# Nanobody substitutions against the BURP domain of wheat RAFTIN 1A

Target, the RAFTIN 1A BURP domain: FFHEEAVRVGKRLPFRFPPATPAALGFLPRQVADSVPFTTAALPGVLATFGVASDSATVASMEATLRACESPTIAGESKFCATSLEALVERAMEVLGTRDIRPVTSTLPRAGAPLQTYTVRSVRPVEGGPVFVACHDEAYPYTVYRCHTTGPSRAYMVDMEGARGGDAVTIATVCHTDTSLWNPEHVSFKLLGTKPGGTPVCHLMPYGHIIWAKN

Starting nanobody: EVQLVESGGGVVQPGGSLRLSCAASGFLLFHYAMYWYRQAAGIERELIASISRDEEANYVDSVKGRFTISRDNSENTMYLQMNSLRAEDTGLYYCAKDKDVDPDDLPHKKPPFYWGQGTLVTVSS

The predicted pose of the binder on its target:
Amino acid sequence: FFHEEAVRVGKRLPFRFPPATPAALGFLPRQVADSVPFTTAALPGVLATFGVASDSATVASMEATLRACESPTIAGESKFCATSLEALVERAMEVLGTRDIRPVTSTLPRAGAPLQTYTVRSVRPVEGGPVFVACHDEAYPYTVYRCHTTGPSRAYMVDMEGARGGDAVTIATVCHTDTSLWNPEHVSFKLLGTKPGGTPVCHLMPYGHIIWAKN
Amino acid sequence: EVQLVESGGGVVQPGGSLRLSCAASGFLLFHYAMYWYRQAAGIERELIASISRDEEANYVDSVKGRFTISRDNSENTMYLQMNSLRAEDTGLYYCAKDKDVDPDDLPHKKPPFYWGQGTLVTVSS
Repeated sequence: FFHEEAVRVGKRLPFRFPPATPAALGFLPRQVADSVPFTTAALPGVLATFGVASDSATVASMEATLRACESPTIAGESKFCATSLEALVERAMEVLGTRDIRPVTSTLPRAGAPLQTYTVRSVRPVEGGPVFVACHDEAYPYTVYRCHTTGPSRAYMVDMEGARGGDAVTIATVCHTDTSLWNPEHVSFKLLGTKPGGTPVCHLMPYGHIIWAKN
Repeated sequence: EVQLVESGGGVVQPGGSLRLSCAASGFLLFHYAMYWYRQAAGIERELIASISRDEEANYVDSVKGRFTISRDNSENTMYLQMNSLRAEDTGLYYCAKDKDVDPDDLPHKKPPFYWGQGTLVTVSS
């Protein structure tokens, strides 16, 4: 998390970018994905189908993904999980109320980058707000996204140059501008020294995560 | 079973350094947001640092610039490098795991944490 003031040309920020860890199978075809149950109750059968050892740490990650997708959402926000590319796009269109949408993603090295100072070289606002759909890549044997509306927000594409030379990245950034309904125990408030309804709370979109914007 | 074991605490003089470790078992550490908390006598546990699933590190102002959170995915271990220690840094240090979610996308969640047993840091002359 960071303050919106850090999203300015000439600001210097420390980042480490881990290597990408995509799901081994990628997206399943829609028909296949729709045939696989996506619930905590069905997990034992899914483990057998994908050859996942029942005592592995992978099972704990899959269960966490399923519980996150099964958790209720708050009033005024939409949440969904998508198990196929088609479902991902269709649900984002439905939630945004238009078919005219585009994906916004970070451009990060697949192999990662070591901890270094980055200098902000440009900041470009993302049009189509104030509400976006943020989609997060979740741990599962195939590609699954957990998506939610952002609430009132500003989004930016931030170009940065690393101190190690030749390391240029672009981060897609979301700044939540109305946090008044957030849980007061959300870690960002302590980390940033703010409170619900205080200053904007910003975060980057990691490798493979998506912001859906209206055109 | 999810387990978190802190180590590396001890007695150190002001201005000194310590490196705390949090060994995780029963889950893959790099799939979750992880946290360091500390508890001084007569005070509630306070969040001091976090590391997201994607290795974004965050710090409260009182430790920023002095403490560094990191992790080693091959060892399934998280670290807290503590430099320029002060008397007010004395306390019991806990690592914590969020049950389900990193801190960057579910603003209304109050997660149940899994906690370690803690490691004591004493900063005294």

The target site combines hydrophobic patches around Phe1, Ala64 and Val187 with charged residues (Arg16, Glu138) and a histidine-rich region around His136. Each chain is numbered sequentially, without an antibody scheme, and residues belong to the binder unless marked as the target's. All structures and binding outcomes here are computed rather than measured.

## Mutant 1

Aspartate goes in place of Leu106 and serine in place of Lys109, both in CDR3. The leucine only grazes target Arg146 and His186, and the lysine target Asn183. The short version for this pair: much better predicted binding.

The Asp106 backbone hydrogen-bonds to target His186, and Asp105 gains a hydrogen bond to target His148. Ser109 makes little contact, so a small polar residue at 106 may be what settles the loop. This mutant becomes the running best.

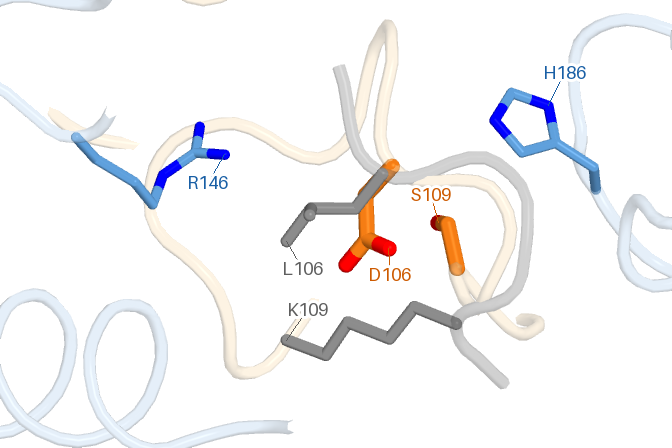
Asp106 and Ser109 near target Arg146 and His186, with old side chains gray, new ones orange and target residues blue. In every panel, a dashed line is a polar contact in that particular model; the discussion ignores those that don't recur across predictions.

## Mutant 2

Serine replaces Pro103 and histidine replaces Asp106; both old backbones hydrogen-bond to target His186. With these applied, binding is expected to be greatly reduced.

His106 keeps its backbone bond and reaches target Glu77 and His148, but Ser103 has no lasting contact, and CDR1 and CDR2 lose some packing. A bulkier residue at 106 may shift the whole nanobody.

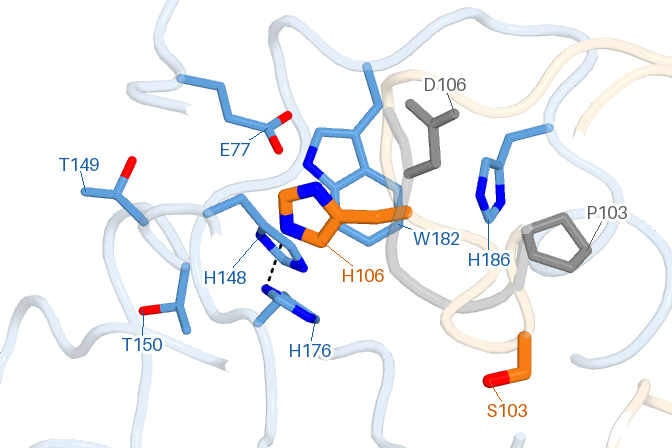
His106 and Ser103 with target Glu77, His148 and His186.

## Mutant 3

Glutamine replaces Glu55, the CDR2 salt-bridge partner of target Arg16. Alanine replaces Pro107 and asparagine His108, which rest on target Trp182 and Ile74, respectively. This variant is predicted to bind less strongly.

The new CDR3 residues keep those contacts, whereas Gln55 only hydrogen-bonds to target Arg16 and leaves target Pro18. The lost charge pair or a looser loop could be responsible.

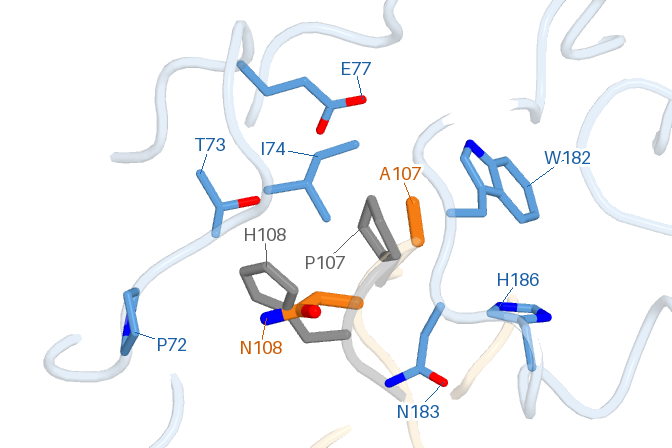
Ala107 and Asn108 with target Ile74, Trp182 and Asn183.

## Mutant 4

Glutamine replaces Lys99, and threonines replace Pro103 and Ser109. The Lys99 and Pro103 backbones bond to target Arg67 and His186, respectively, while Ser109 brushes target Asn183 and His186. In short, computed binding is about the same.

Gln99 loses its bond, Thr103 lies against target His136 instead, and the Thr109 backbone bonds to target Asn183. Gains and losses may cancel. Mutant 1 remains the running best.

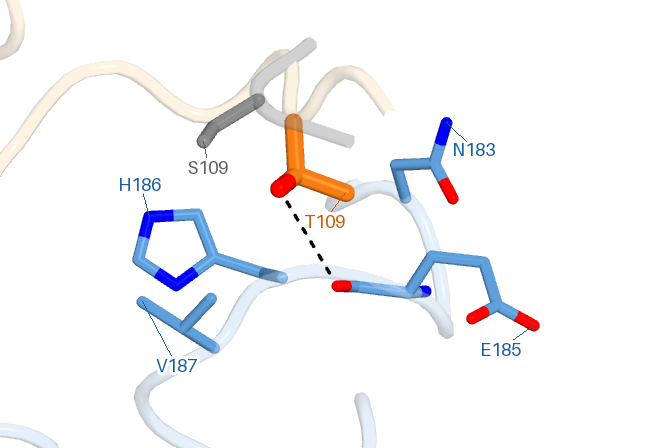
Thr109 with target Asn183 and His186.

## Mutant 5

In CDR1, arginine replaces Phe30, which has no stable contact, and phenylalanine replaces Tyr32, which bonds to the target Ala60 backbone and touches target Ala64. Isoleucine replaces CDR2 Glu56, which bonds to the target Phe1 backbone and touches target Phe15. With these applied, binding is predicted to be enhanced.

Phe32 sits against target Ser61 and Ala64, Ile56 meets target Phe15 and Leu204, and Arg30 stays free. Asp100 gains a salt bridge to target Arg67. Nonpolar packing plausibly outweighs the lost hydrogen bonds, although no substitution is isolated. This mutant becomes the running best.

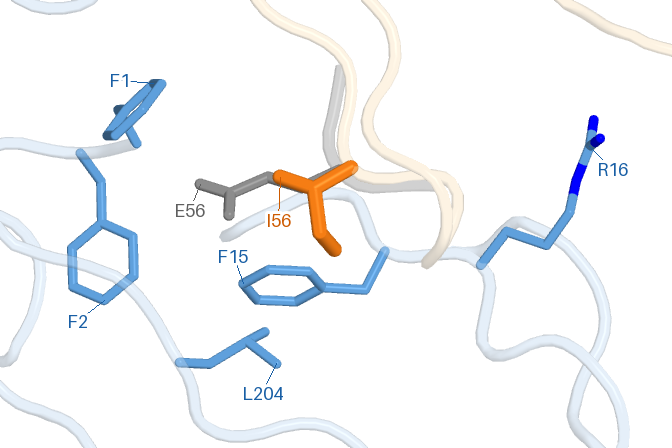
Ile56 with target Phe1, Phe15 and Leu204.

## Mutant 6

Isoleucine replaces Phe32, threonine Asp54 and tryptophan Val101. Phe32 covers target Ser61 and Ala64, Asp54 target Pro206, and Val101 target Ala64 and Ala68. The variant is expected to bind less strongly.

Thr54 keeps its contact, but Ile32 and Trp101 lose the target helix, and His31 no longer bonds to target Ser61. That alanine-rich surface may need a close fit that neither new shape provides.

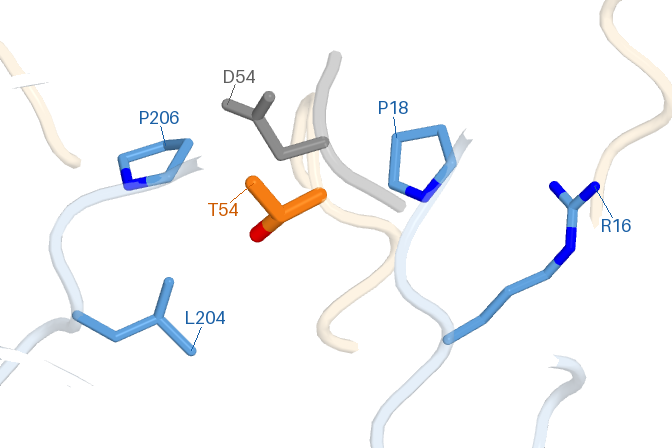
Thr54 with target Pro18 and Pro206.

## Mutant 7

Tyrosine goes in place of CDR1 Phe27, which skims target Ala57 and Ala60, and arginine in place of CDR2 Asn58, which bonds to the target Phe1 backbone. The short version: much worse predicted binding.

Tyr27 stays peripheral. Arg58 retains packing against target Phe1 and Leu191 but lacks the hydrogen bond, and Tyr35 and Val60 lose target Val187 and Lys190, respectively. The long cationic side chain may crowd this patch.

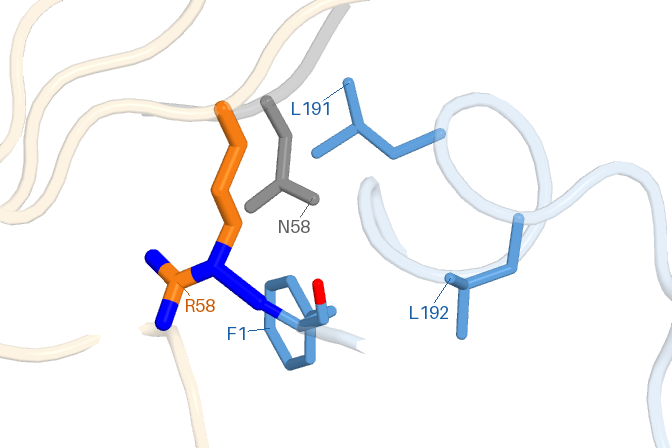
Arg58 with target Phe1, Leu191 and Leu192.

## Mutant 8

Tyrosine replaces Asp54, beside target Pro206; aspartate replaces Glu55, paired with target Arg16; and glycine replaces Asp98, which has no regular partner. With these applied, binding is expected to be maintained.

Asp55 preserves the salt bridge, suggesting that either acid serves. Tyr54 adds hydrogen bonds to target His209 and the target Asp137 backbone without evident net benefit. Mutant 5 remains the running best.

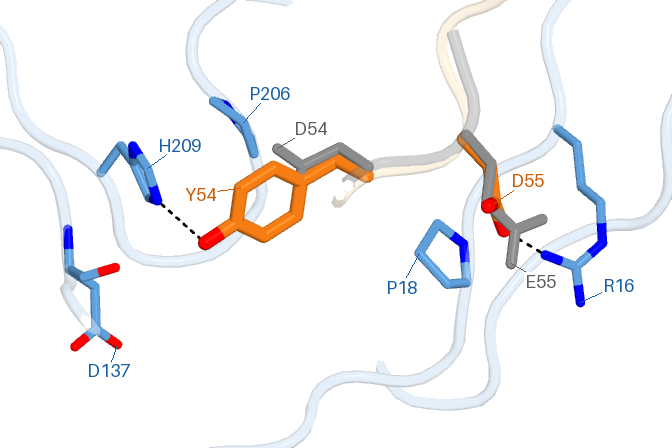
Tyr54 and Asp55 with target Arg16, Asp137, Pro206 and His209.

## Mutant 9

Glutamate replaces Lys99, which lies against the like-charged target Arg67, and asparagine replaces Asp106, whose backbone bonds to target His186. The variant is predicted to bind about as strongly and is not kept.

Glu99 forms a salt bridge with target Arg67 as Asp100 loses its own, perhaps an even trade. Asn106 keeps the backbone bond, so charge there seems dispensable.

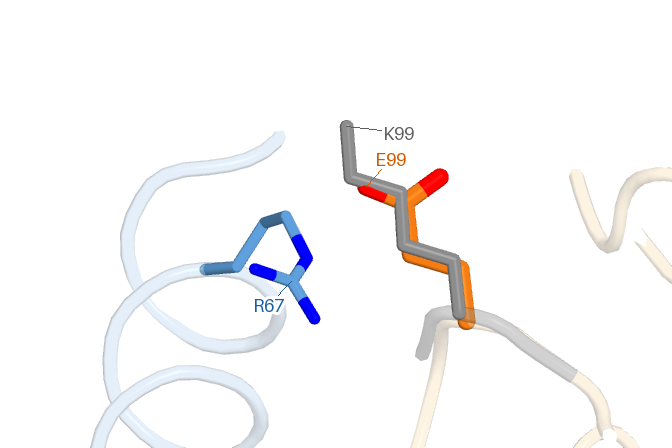
Glu99 with target Arg67.

## Mutant 10

Proline replaces Lys99, next to target Arg67, and lysine replaces CDR3 Phe113, which makes no sustained contact. In brief, no change in binding is predicted.

Neither new residue engages the target, implying that the contacts of Lys99 contribute little overall. The running best stands.

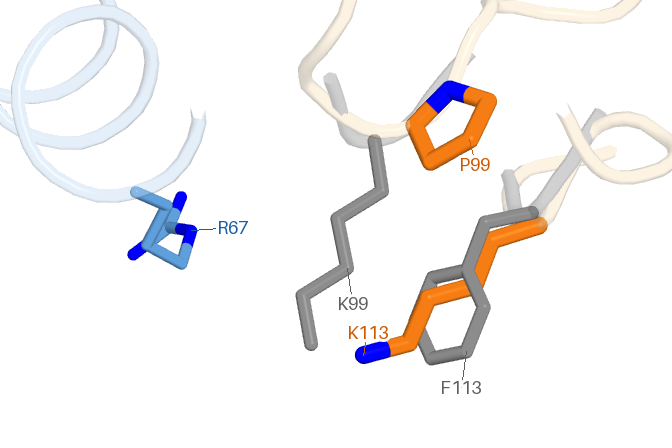
Pro99 and Lys113 with target Arg67.

## Mutant 11

Tyrosine replaces Phe32, on target Ser61 and Ala64, and leucine replaces CDR1 Tyr35, on target Val187. Asparagine replaces CDR2 Arg53, which pairs with target Glu138 and bonds to the target Asp137 backbone. With these applied, computed binding is sharply reduced.

No reliable bound arrangement emerges, so new contacts cannot be assigned. Since earlier designs accommodate Tyr32, suspicion falls mainly on losing the Arg53 charge or the Tyr35 ring.

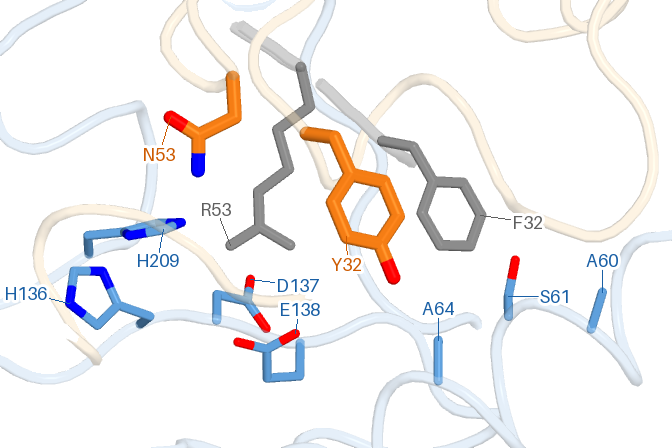
The Asn53 and Tyr32 substitutions with target Ser61, Ala64, Asp137 and Glu138.

## Mutant 12

Threonine replaces CDR1 Leu28, which rests on target Ala57; lysine replaces Tyr35, on target Val187; and threonine replaces CDR3 Lys110, which grazes target Asn183. The variant is predicted to bind less strongly.

Thr28 makes only glancing contact, Thr110 none that persists, and Lys35 still reaches target Val187. Polar or charged side chains at 28 and 35 may suit these nonpolar partners poorly.

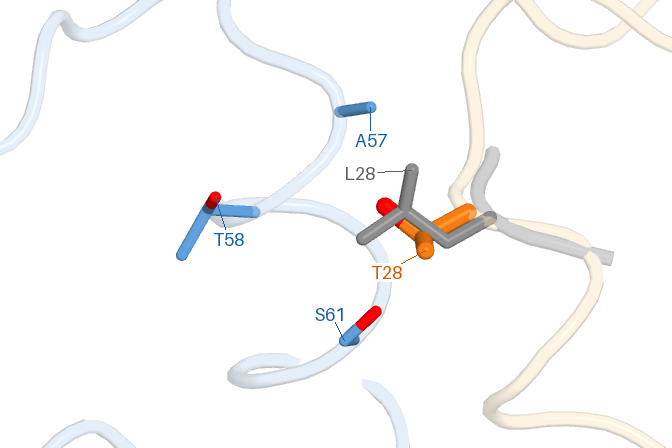
Thr28 with target Ala57, Thr58 and Ser61.

## Mutant 13

Glutamate replaces CDR2 Tyr59, which brushes target Leu191. Threonine replaces Lys99 and arginine Ser109, whose backbones bond to target Arg67 and Asn183, respectively. The short version: no expected change in binding.

Both bonds persist and Glu59 stays marginal. Contacts made through the backbone plausibly tolerate different side chains. The mutant is not carried forward.

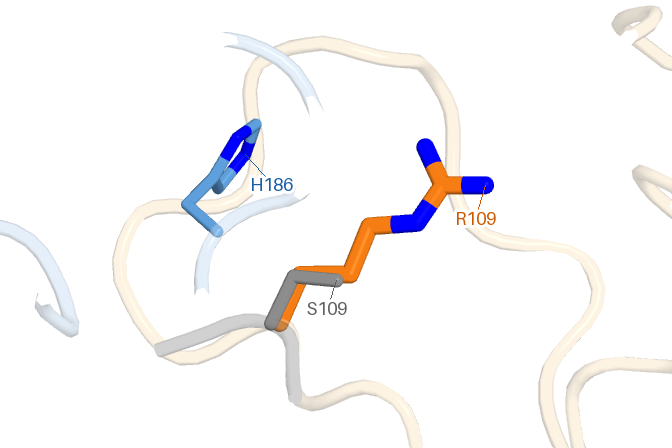
Arg109 with target His186.

## Mutant 14

In CDR3, serine replaces Asp104, isoleucine His108 and arginine Pro111. Asp104 touches target Phe1, His108 bonds to the target backbone at Thr73 and Ile74, and Pro111 touches target Glu185. With these applied, binding is predicted to be maintained.

Ser104 makes only faint contacts, Ile108 rests on target Thr73 without hydrogen bonds, and Arg111 meets target Glu185 without a salt bridge. The lost interactions appear minor, and the running best is unchanged.

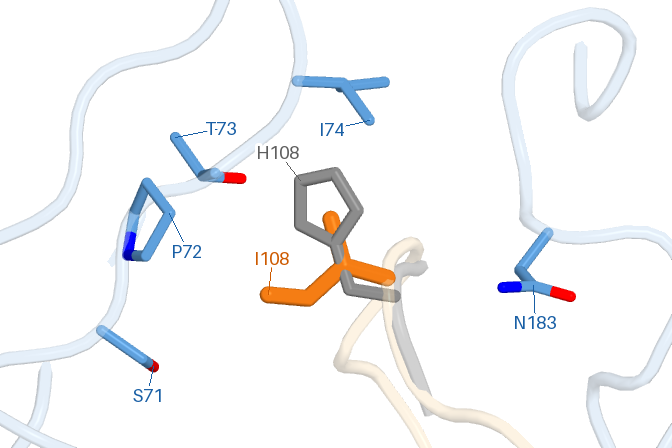
Ile108 with target Thr73 and Ile74.

## Mutant 15

Valine replaces Tyr35, threonine Ser109 and lysine Pro111; the old residues contact target Val187, Asn183 and Glu185, respectively. The variant is expected to bind far less strongly.

Val35 and Thr109 disengage, Lys111 bonds to target Ser71, and Asp105 loses its bond to target His203. Because mutant 4 tolerates Thr109 and mutant 14 a cation at 111, the shortened side chain at 35 is the likeliest cause.

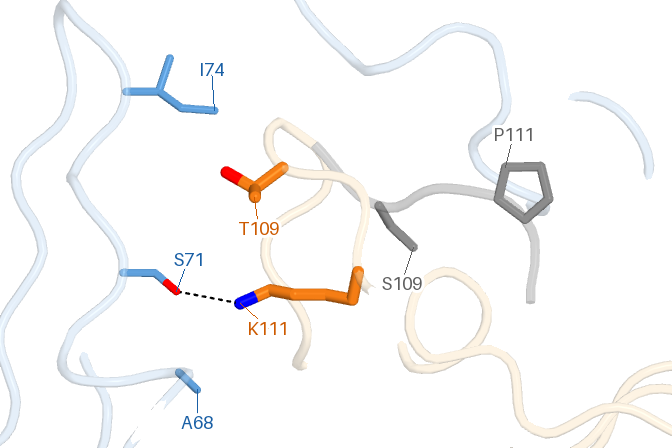
Thr109 and Lys111 with target Ala68, Ser71 and Ile74, the old binder overlaid on the new pose.

## The best design and the target's preferences

Mutant 5 is the best overall and is predicted to bind far better than the start, from which it differs by Arg30, Phe32, Ile56, Asp106 and Ser109.

Final nanobody: EVQLVESGGGVVQPGGSLRLSCAASGFLLRHFAMYWYRQAAGIERELIASISRDEIANYVDSVKGRFTISRDNSENTMYLQMNSLRAEDTGLYYCAKDKDVDPDDDPHSKPPFYWGQGTLVTVSS

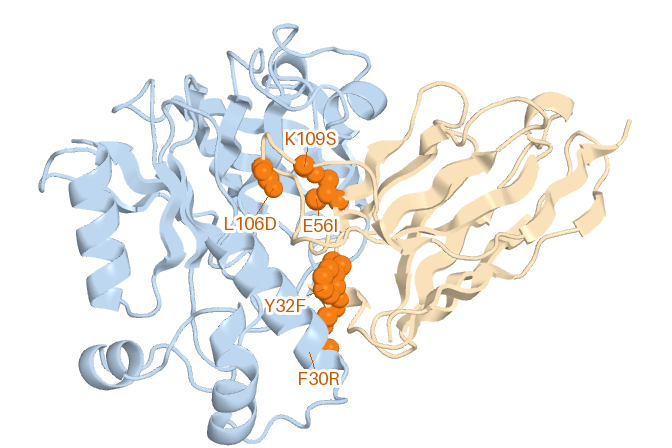
The final complex, with the target pale blue, the binder pale orange and side chains that differ from the start as orange spheres.

Because substitutions come in groups, individual preferences are inferred. In CDR1, the predictions favor leucine at 28 and an aromatic ring at 32 along the target's alanine-rich helix, with tyrosine at 35 on target Val187. In CDR2, they favor arginine at 53 for target Glu138, an acid at 55 for target Arg16, a hydrophobic residue at 56 for target Phe15 and Leu204, and asparagine at 58 for the target Phe1 backbone.

In CDR3, they favor a compact nonpolar residue at 101 and a small polar one at 106, beside Asp105, which is never varied and hydrogen-bonds into the target's histidine cluster. Positions 99 and 109 appear permissive. The predictions argue against bulky replacements at 58, 101 and 106, removing the rings at 32 and 35, and neutralizing the charges at 53 and 55.